The target is an FHA domain-containing protein from Bacteria.

Target sequence, numbered from its first residue: MPRAFHQIRLELAREPGHPQGNSKAGYLITAPLDTERRIDSELWKDHRDNCRVVRFRENDRDVGHLVHGPGGTWSFHYDVSGDNKDESGIKLQNEKFVTGEYVSIREGDLLHAYRVTSVEHV

Starting nanobody, also numbered sequentially: QVQLVESGGGLVQAGGSLRLSCAASRSDVRLFFMGWYRQAPGKQRELVADINDRGGTTYADSVKGRFTIARDNAKNTAYLQMNSLKPEDTAVYYCNAIDTYPYIRQLWGQGTQVTVSS

Co-folded model of the target and the binder:
């Protein structure tokens, strides 16, 4: 595992319906980070099978992987896809992952803020 | 290869208790979630209970107050105490874990039959 690989924990921040945030809704991301704490697309390209995501909700868990998109974006694709496509409709921009800061994740047509609760070396 | 080793299922009368156990076969894991899903004939698999790496628990509404999940992180083992069992709890129970070391992967046990007779 390259030393750049980190595990990033994200928890849903405050929003309408969740004024305190929601620690039971979030993502765990394993990916290489560059010196600016953004996902390193070159290391991702060399280590695609290891760049993985857990999406967790109160009653549901999904596991998938990261796919690099246009403009430095990232998409979450499900590993278990027996139905249609493995695309989830979940996308993030070229976000910076620093503990205590926030990132935005597009989930379908809506943009949700997530707090970075930890960033740890793997 | 990492395997989830399950034990504790079987046949029990309504009102009785069972305790399920699930242990990782290796110690070089980091288990983010451990828990159980169940699947009865003709139904979709549903989450029964899980417990995260910080001790946070989630229960299906149908089992709240009757089932308790716990984990022993030193042994990479989870336990599901199932009390006041009902015929509706009859299902195959699958241990599930999400391992994050060195990479994220989902692990499934082979399943354990729980049968609750009236």
């Amino acid at each position: 595992m390259p030393r750049a690989f980190h595990q990033i924990r994200l928890e849903l921040a405050r929003e309408p319906g969740h004024p305190q945030g929601n620690s039971k809704a979030g993502y765990l991301i394993t990916a290489p980070l560059d010196t600016e704490r953004r996902i390193d697309s070159e290391l991702w390209k060399d280590h695609r099978d290891n760049c993985r995501v857990v999406r967790f909700r109160e009653n549901d868990r999904d596991v998938g992987h990261l796919v690099h998109g246009p403009g430095g974006t990232w998409s979450f694709h499900y590993d278990v896809s027996g139905d249609n496509k493995d695309e989830s409709g979940i996308k993030l921009q070229n976000e910076k992952f620093v503990t205590g800061e926030y990132v935005s994740i597009r989930e379908g047509d809506l943009l949700h803020a997530y707090r970075v609760t930890s960033v740890e070396h793997v | 290869q990492v395997q989830l080793v399950e034990s504790g299922g079987g046949l029990v009368q309504a009102g009785g208790s069972l305790r399920l156990s699930c242990a990782a076969s290796r110690s070089d894991v980091r288990l983010f979630f451990m828990g159980w899903y169940r699947q009865a004939p003709g139904k979709q698999r549903e989450l029964v209970a899980d417990i995260n790496d910080r001790g946070g628990t989630t229960y299906a509404d149908s089992v709240k107050g009757r089932f308790t999940i716990a984990r022993d992180n030193a042994k990479n083992t989870a336990y599901l105490q199932m009390n006041s069992l009902k015929p509706e709890d009859t299902a195959v129970y699958y241990c599930n874990a999400i391992d994050t070391y060195p990479y994220i992967r989902q692990l499934w046990g082979q399943g354990t039959q729980v049968t609750v007779s009236s």

Every structure and every outcome described here is a structure prediction model's reading of the interface; none of it has been measured in a laboratory.

## Candidate 1: Q to E at position 106

In our computational screen, the substitution of Q to E at position 106 is predicted to strengthen binding by a large margin over the reference, which at this point is the starting nanobody. Position 106 lies in CDR3, where Q106 has no lasting contact with the target. E106 forms a hydrogen bond to the target's S81 and also rests against it. Nearby, the binder's Y103 gives up its packing on M1 and its hydrogen bond to N50, and leans on R52 instead. A carboxylate is a good hydrogen-bonding partner for a serine hydroxyl, which may contribute to the gain, although glutamine can also form hydrogen bonds, so the contacts explain the result only in part. E106 is carried forward into the new reference.

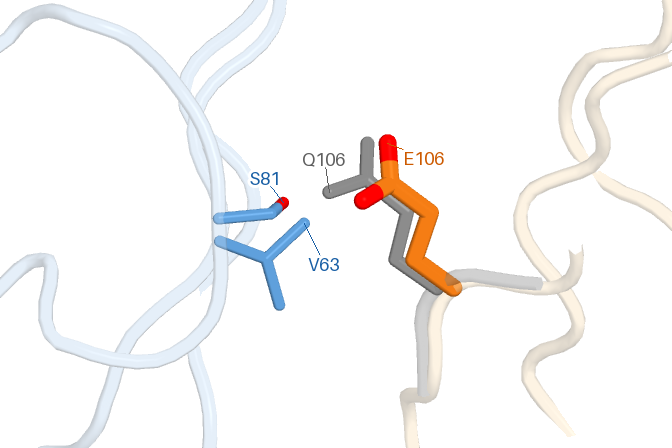
Q to E at position 106, with the old side chain in gray, the new one in orange and the target's V63 and S81 in blue. Dashes in these pictures mark polar contacts in a single prediction; the text counts only contacts that most of the models share.

## Candidate 2: F to E at position 33

Our model suggests that changing F to E at position 33 severely hinders recognition of the target. In the reference, F33 of CDR1 packs against the target's F56 and R61. With E33, the model no longer places the binder with any confidence, so no replacement contacts can be read. Glutamate could in principle attract R61, but it is charged and lacks the aromatic surface that F33 offers to F56, and this is the likelier source of the trouble. The reference keeps F33.

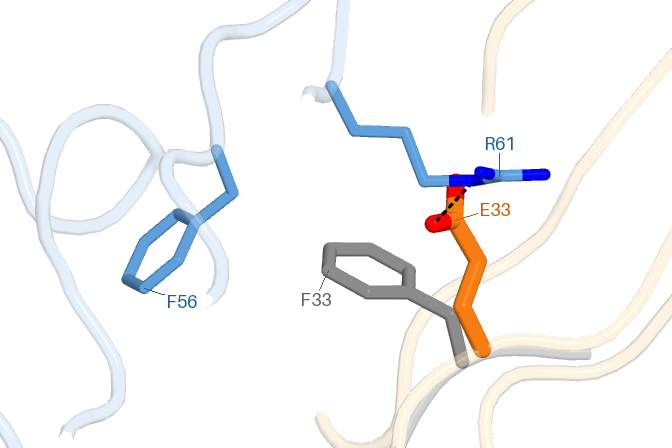
F to E at position 33, shown beside the target's F56 and R61.

## Candidate 3: F to Y at position 32

With Y in place of F at position 32, the target is predicted to be engaged far worse than by the reference. F32, also in CDR1, sits among the target's R9, L28 and F56, a mostly nonpolar setting with one arginine at its edge. The tyrosine variant yields no trustworthy placement, so its own contacts remain unknown. The two side chains differ only by a hydroxyl group, and a plausible inference is that this added polar group is poorly accommodated beside L28 and F56. F32 stays in the reference.

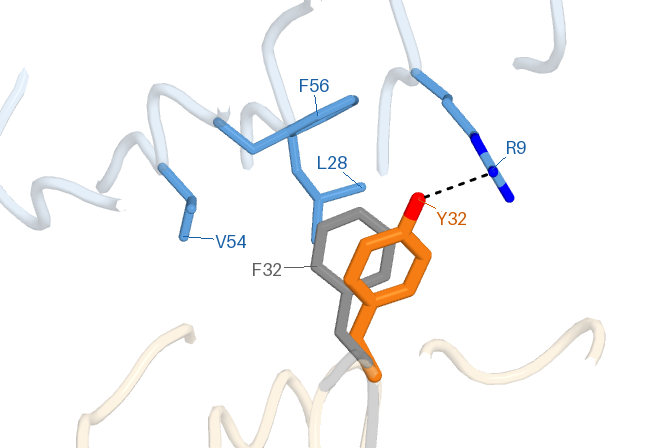
F to Y at position 32, with the target's R9, L28, V54 and F56 drawn.

## Candidate 4: D to L at position 53

The substitution of D to L at position 53 is, by prediction, a heavy loss for binding. D53 belongs to CDR2, and in the reference its negative charge forms a salt bridge with the target's positively charged R9. Leucine carries no charge and cannot form that bridge. The model also loses its grip on how the variant docks, so nothing can be said about what L53 touches instead. The loss of charge pairing with R9 is the simplest explanation. D53 is retained.

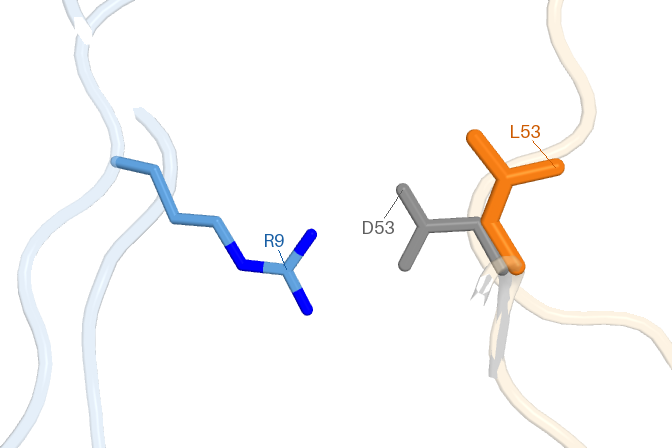
D to L at position 53, laid onto the earlier design's pose, with the target's R9 drawn.

## Candidate 5: T to L at position 100

Once T becomes L at position 100, the binder is predicted to bind the target much less readily. T100 is in CDR3. In the reference, both its backbone and its side chain hydrogen-bond to the target's Q7, while the side chain also packs on L28. Leucine might be expected to suit L28, yet the predicted complex becomes too uncertain to interpret. Leucine is bulkier than threonine and has no hydroxyl to offer Q7, and either difference could underlie the fall. T100 remains in the reference.

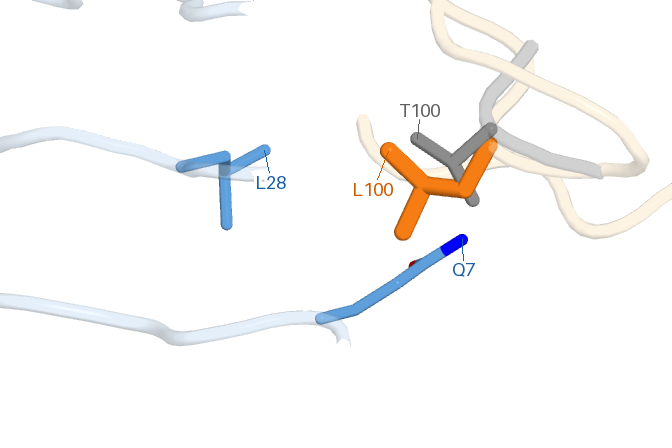
T to L at position 100, beside the target's Q7 and L28.

## Candidate 6: Y to K at position 101

For Y to K at position 101, the variant's affinity probably sinks below that of the reference. Y101, the next residue along CDR3, packs on the target's V122. K101 finds no stable partner on the target. Elsewhere the binder's D50 now packs on R61 and Y103 regains contact with M1, but these additions do not offset the change in the prediction. A likely reason is that a flexible, charged lysine is a poor substitute for an aromatic ring next to a nonpolar valine. Y101 is kept.

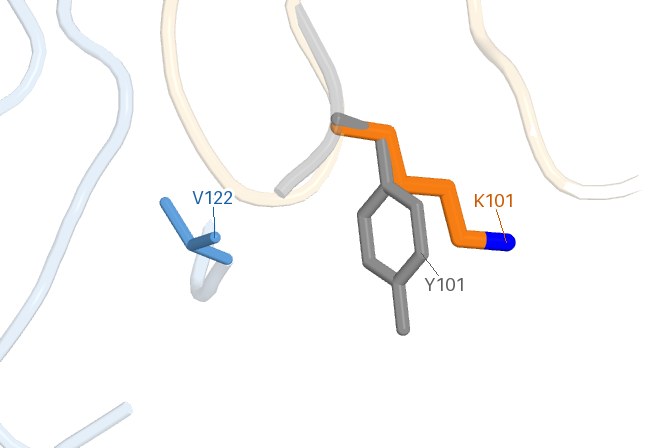
Y to K at position 101, with the target's V122 drawn.

## Candidate 7: T to K at position 100

In our computational screen, T to K at position 100 is predicted to weaken binding greatly. The starting point is the same as for the leucine candidate: T100 is bonded to the target's Q7 through backbone and side chain, and rests on L28. Lysine can form hydrogen bonds, unlike leucine, but the model again fails to settle on a dependable complex. Leucine and lysine differ in polarity and charge but are both larger than threonine, so size is the reason that fits both results. The reference still carries T100.

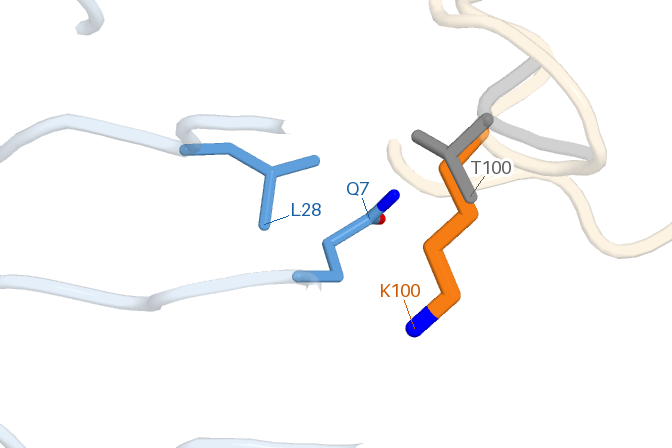
T to K at position 100, beside the target's Q7 and L28.

## Candidate 8: G to I at position 56

Our model suggests that replacing G with I at position 56 enhances recognition of the target. The position is in CDR2, where G56, having no side chain, makes no lasting contact. I56 packs on the target's K24. The inference here is modest: isoleucine supplies nonpolar surface that can lie along the aliphatic part of the lysine side chain, where glycine offers nothing. No other contact changes are seen. I56 joins E106 in the new reference.

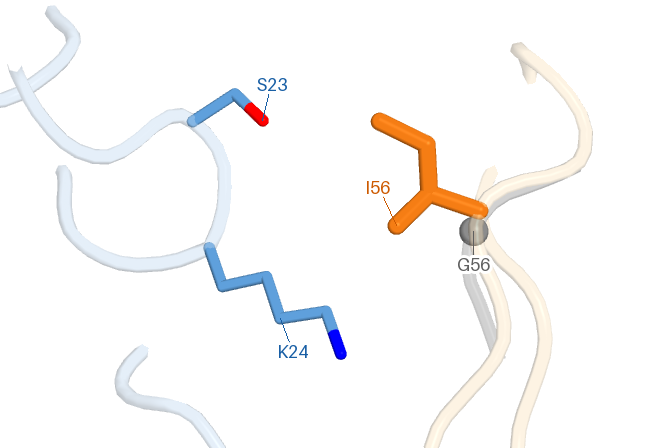
G to I at position 56, with the target's S23 and K24 drawn.

## Candidate 9: F to W at position 32

With W in place of F at position 32, the target is predicted to be engaged far worse than by the reference. This time the complex can be read. W32 still packs on the target's L28 and F56 and adds V54, but it leaves R9. Around it, the binder's I98 loses V54 and I104 loses V53, while N96 gains a hydrogen bond to R61. Tryptophan is larger than phenylalanine, and its bulk probably displaces neighbouring CDR3 residues from the nonpolar strand surface. F32 is retained.

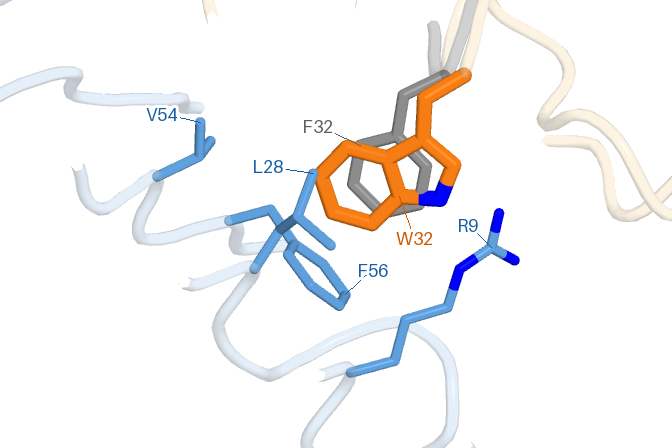
F to W at position 32, with the target's R9, L28, V54 and F56 drawn.

## Candidate 10: I to Q at position 104

The substitution of I to Q at position 104 is a severe predicted loss for binding. I104, in CDR3, packs on the target's L28, R52, V53 and V54, and its backbone hydrogen-bonds to R52. Glutamine leaves the model without a reliable arrangement of the two proteins. Its amide is polar, and placing it against leucine and valine side chains probably costs more than it returns. The reference continues with I104.

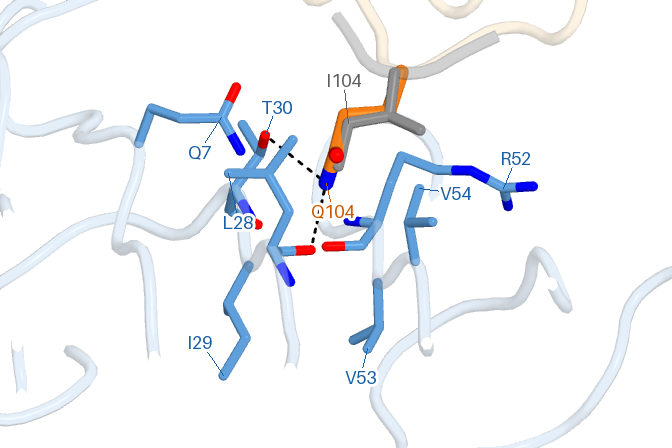
I to Q at position 104, with the target's Q7, L28, I29, T30, R52, V53 and V54 drawn.

## Candidate 11: F to Y at position 32, on the newer reference

Trying Y for F at position 32 again, now with I56 present, gives a binder that is predicted to bind the target much less readily. The interface is interpretable on this occasion. Y32 packs on the target's R9 and L28 and even hydrogen-bonds to R9, but it no longer reaches F56. In addition, the binder's R30 loses its hydrogen bond to Q7 and I98 loses V54, while N96 bonds to R61. The new bond to R9 therefore does not compensate, and the extra hydroxyl again seems ill suited to this mostly nonpolar site. F32 stays.

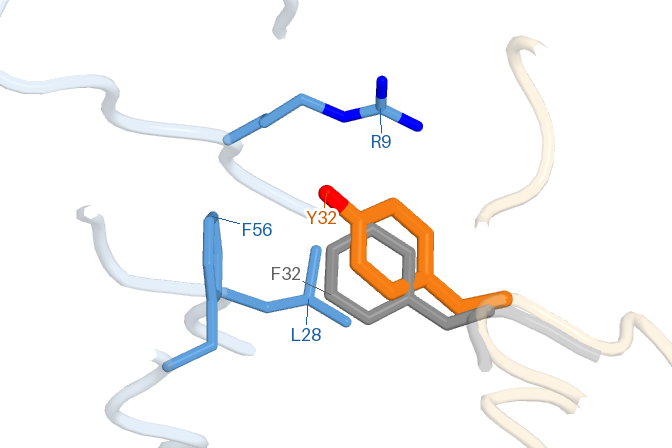
F to Y at position 32 on the newer reference, with the target's R9, L28 and F56 drawn.

## Candidate 12: R to I at position 30

For R to I at position 30, the variant's affinity probably sinks far below that of the reference. R30 is in CDR1 and hydrogen-bonds to the target's Q7. I30 has no lasting contact with the target, which is reasonable for a side chain that cannot form hydrogen bonds facing a polar glutamine. No other contact is seen to change, so the loss of this one bond is the only visible clue, and it may not account for the full size of the drop. R30 is kept.

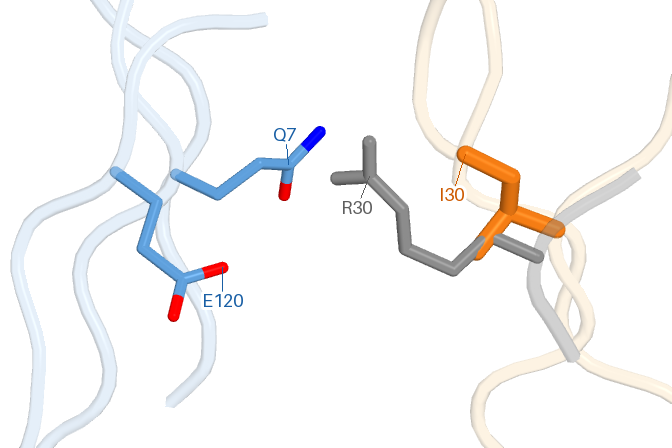
R to I at position 30, with the target's Q7 and E120 drawn.

## Candidate 13: P to I at position 102

In our computational screen, P to I at position 102 is predicted to weaken binding by a wide margin. P102 lies in CDR3 and only grazes the target's M1 and V122. I102 does much the same, with T30 added to its light contacts. The clearer change is in CDR1, where the binder's R30 exchanges its hydrogen bond to Q7 for a salt bridge with E120. Proline restricts the backbone in a way isoleucine does not, so a change in loop shape is possible, but the contacts do not establish it. P102 remains.

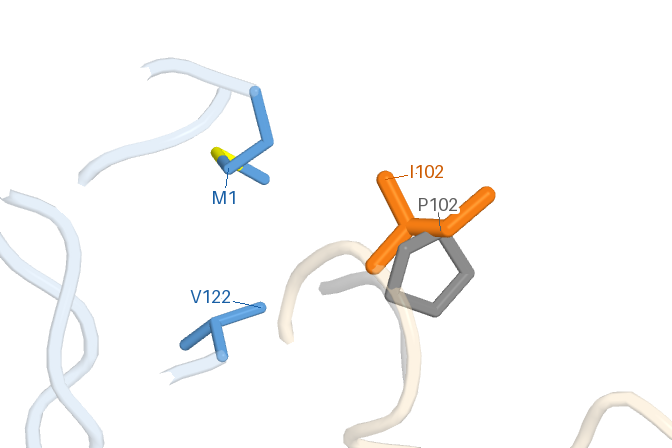
P to I at position 102, with the target's M1 and V122 drawn.

## Candidate 14: R to Y at position 54

Our model suggests that R to Y at position 54 hinders recognition of the target. R54, in CDR2, is in a mixed environment: it packs on the target's R9 despite their like charges, and it forms a salt bridge with E11. Y54 still packs on R9 and removes the charge clash, but it cannot pair with E11. The binder's R30 also loses its hydrogen bond to Q7. The likely reading is that the attraction to E11 is worth more than relief from R9. R54 is retained.

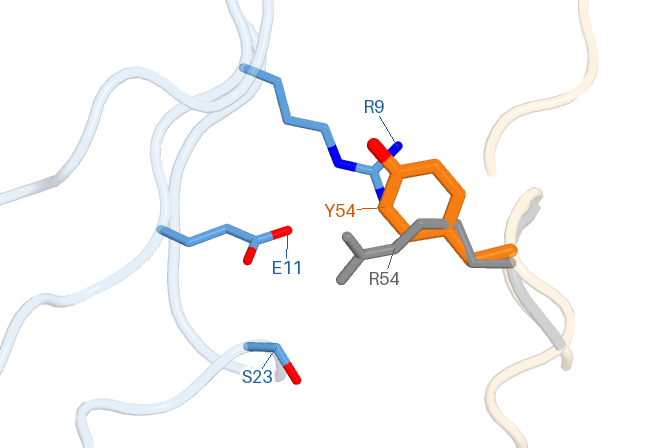
R to Y at position 54, with the target's R9, E11 and S23 drawn.

## Candidate 15: Y to Q at position 103

With Q in place of Y at position 103, the target is predicted to be engaged better than by the reference. In the current reference, the CDR3 residue Y103 packs on the target's R52 and makes no other lasting contact. Q103 keeps that packing and adds hydrogen bonds from its side chain to D49, including the D49 backbone, and to N50 and R52. The binder's I104 also gains packing on V63. A compact amide appears better matched than a phenol ring to this polar group of residues. Q103 is carried forward, alongside E106 and I56.

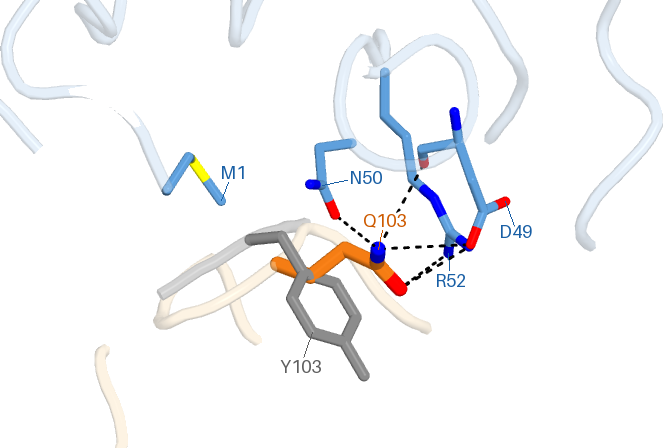
Y to Q at position 103, with the target's M1, D49, N50 and R52 drawn.

## Candidate 16: E to Q at position 106

The substitution of E to Q at position 106, which restores the residue of the starting nanobody, is predicted to be binding-neutral. E106 hydrogen-bonds to the target's S81 and packs on it. Q106 leaves S81 and packs on V63; meanwhile the binder's T58 gains a hydrogen bond to R61, and Q103 loses its packing on R52. These gains and losses may roughly cancel. The contacts do not explain why the same pair of residues differed so strongly in the first candidate, but the surrounding sequence has changed since then, at positions 56 and 103. The reference keeps E106.

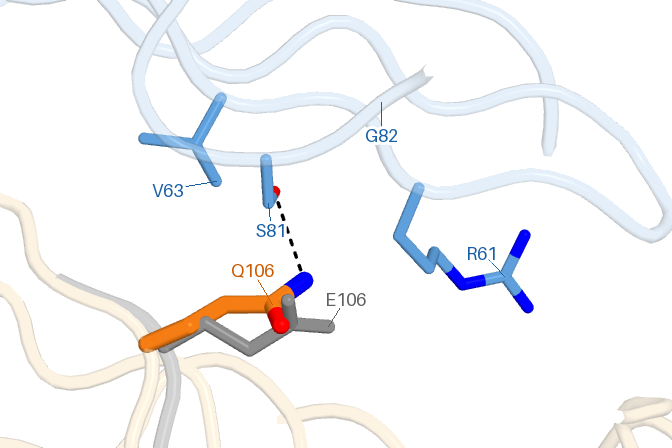
E to Q at position 106, with the target's R61, V63, S81 and G82 drawn.

## Candidate 17: Y to N at position 101

Once Y becomes N at position 101, the binder is predicted to bind the target much less readily. In the present reference, Y101 makes only light contact with the target's V122, and N101 makes no lasting contact at all. The binder's P102 gains packing on M1, while I98 loses V54. As with lysine, a polar side chain without a ring replaces an aromatic one beside a nonpolar valine, which probably suits the site poorly. So large a fall is still surprising for so light a contact. Y101 stays.

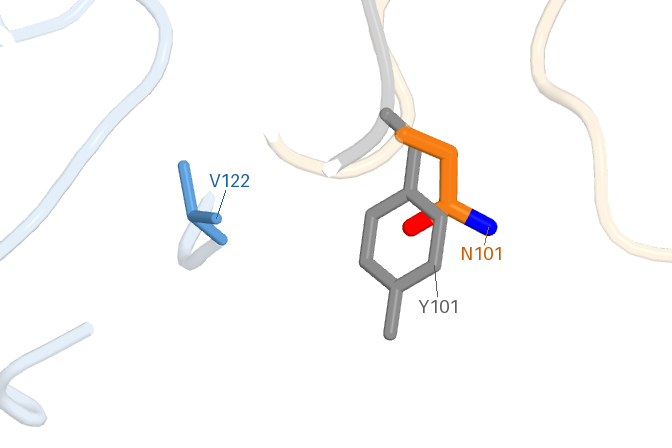
Y to N at position 101, with the target's V122 drawn.

## Candidate 18: Y to F at position 101

For Y to F at position 101, the variant's affinity probably stays level with that of the reference. F101 touches the target's V122 as lightly as Y101 does, and no other contact changes. The substitution removes only the hydroxyl and leaves the aromatic ring, so the ring is probably the part that matters here. With no predicted advantage, F101 is not adopted and the reference keeps Y101.

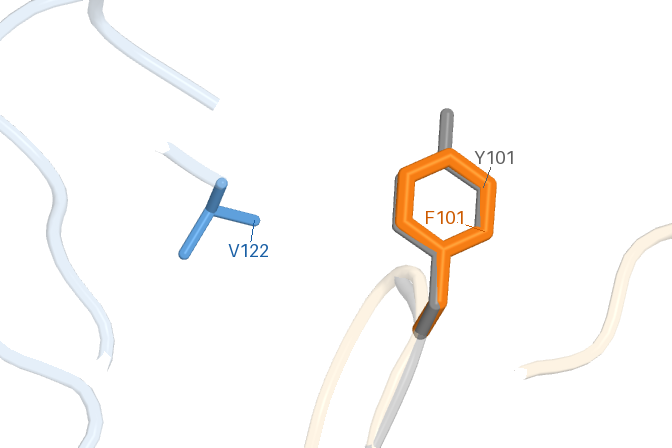
Y to F at position 101, with the target's V122 drawn.

## The final design

The overall best design is the reference that emerges from candidate 15. It differs from the starting nanobody by E106, I56 and Q103, and it is predicted to bind far better than that starting point.

Final nanobody sequence: QVQLVESGGGLVQAGGSLRLSCAASRSDVRLFFMGWYRQAPGKQRELVADINDRGITTYADSVKGRFTIARDNAKNTAYLQMNSLKPEDTAVYYCNAIDTYPQIRELWGQGTQVTVSS

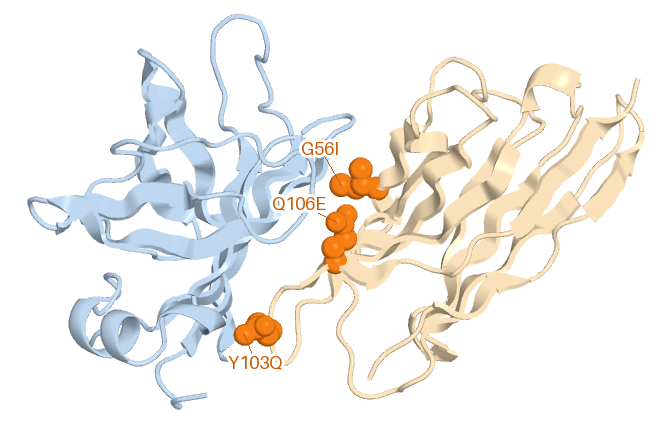
The whole final complex, with the target in pale blue, the binder in pale orange and the side chains that differ from the start as orange spheres.

## What this target wants from a binder

The predictions favor a binder that matches a nonpolar strand surface at its centre and charged or polar residues around it. At the centre, position 32 calls for phenylalanine: tyrosine and tryptophan both fare far worse, so neither an added hydroxyl nor added bulk is advisable. Position 33 also favors phenylalanine over glutamate, against the target's F56 and R61, though no other residue is tried there. Position 104 favors isoleucine against the target's valines, and glutamine is to be avoided.

Charge matters towards the edge. An acid at position 53 suits the target's R9, and an arginine at position 54 suits E11 even with R9 close by. Arginine at position 30 is worth keeping for its hydrogen bond to Q7. Position 100, which also meets Q7, favors the small threonine over leucine or lysine.

Elsewhere in CDR3, position 101 needs an aromatic ring, with or without a hydroxyl, and not lysine or asparagine. Position 102 favors proline over isoleucine, for reasons the contacts leave open. At position 103, glutamine suits the polar surface formed by D49, N50 and R52 better than tyrosine does. In CDR2, isoleucine at position 56 makes use of K24 where glycine cannot.

Position 106 calls for more caution. Glutamate is strongly favored over glutamine in the starting nanobody but is no better than level with it in the final one, so its value appears to depend on the surrounding sequence. The salt bridge between the binder's D50 and the target's R61, and the packing of I98 on V54 and R61, are also part of the final predicted interface, but neither position is varied here, so their importance remains an expectation.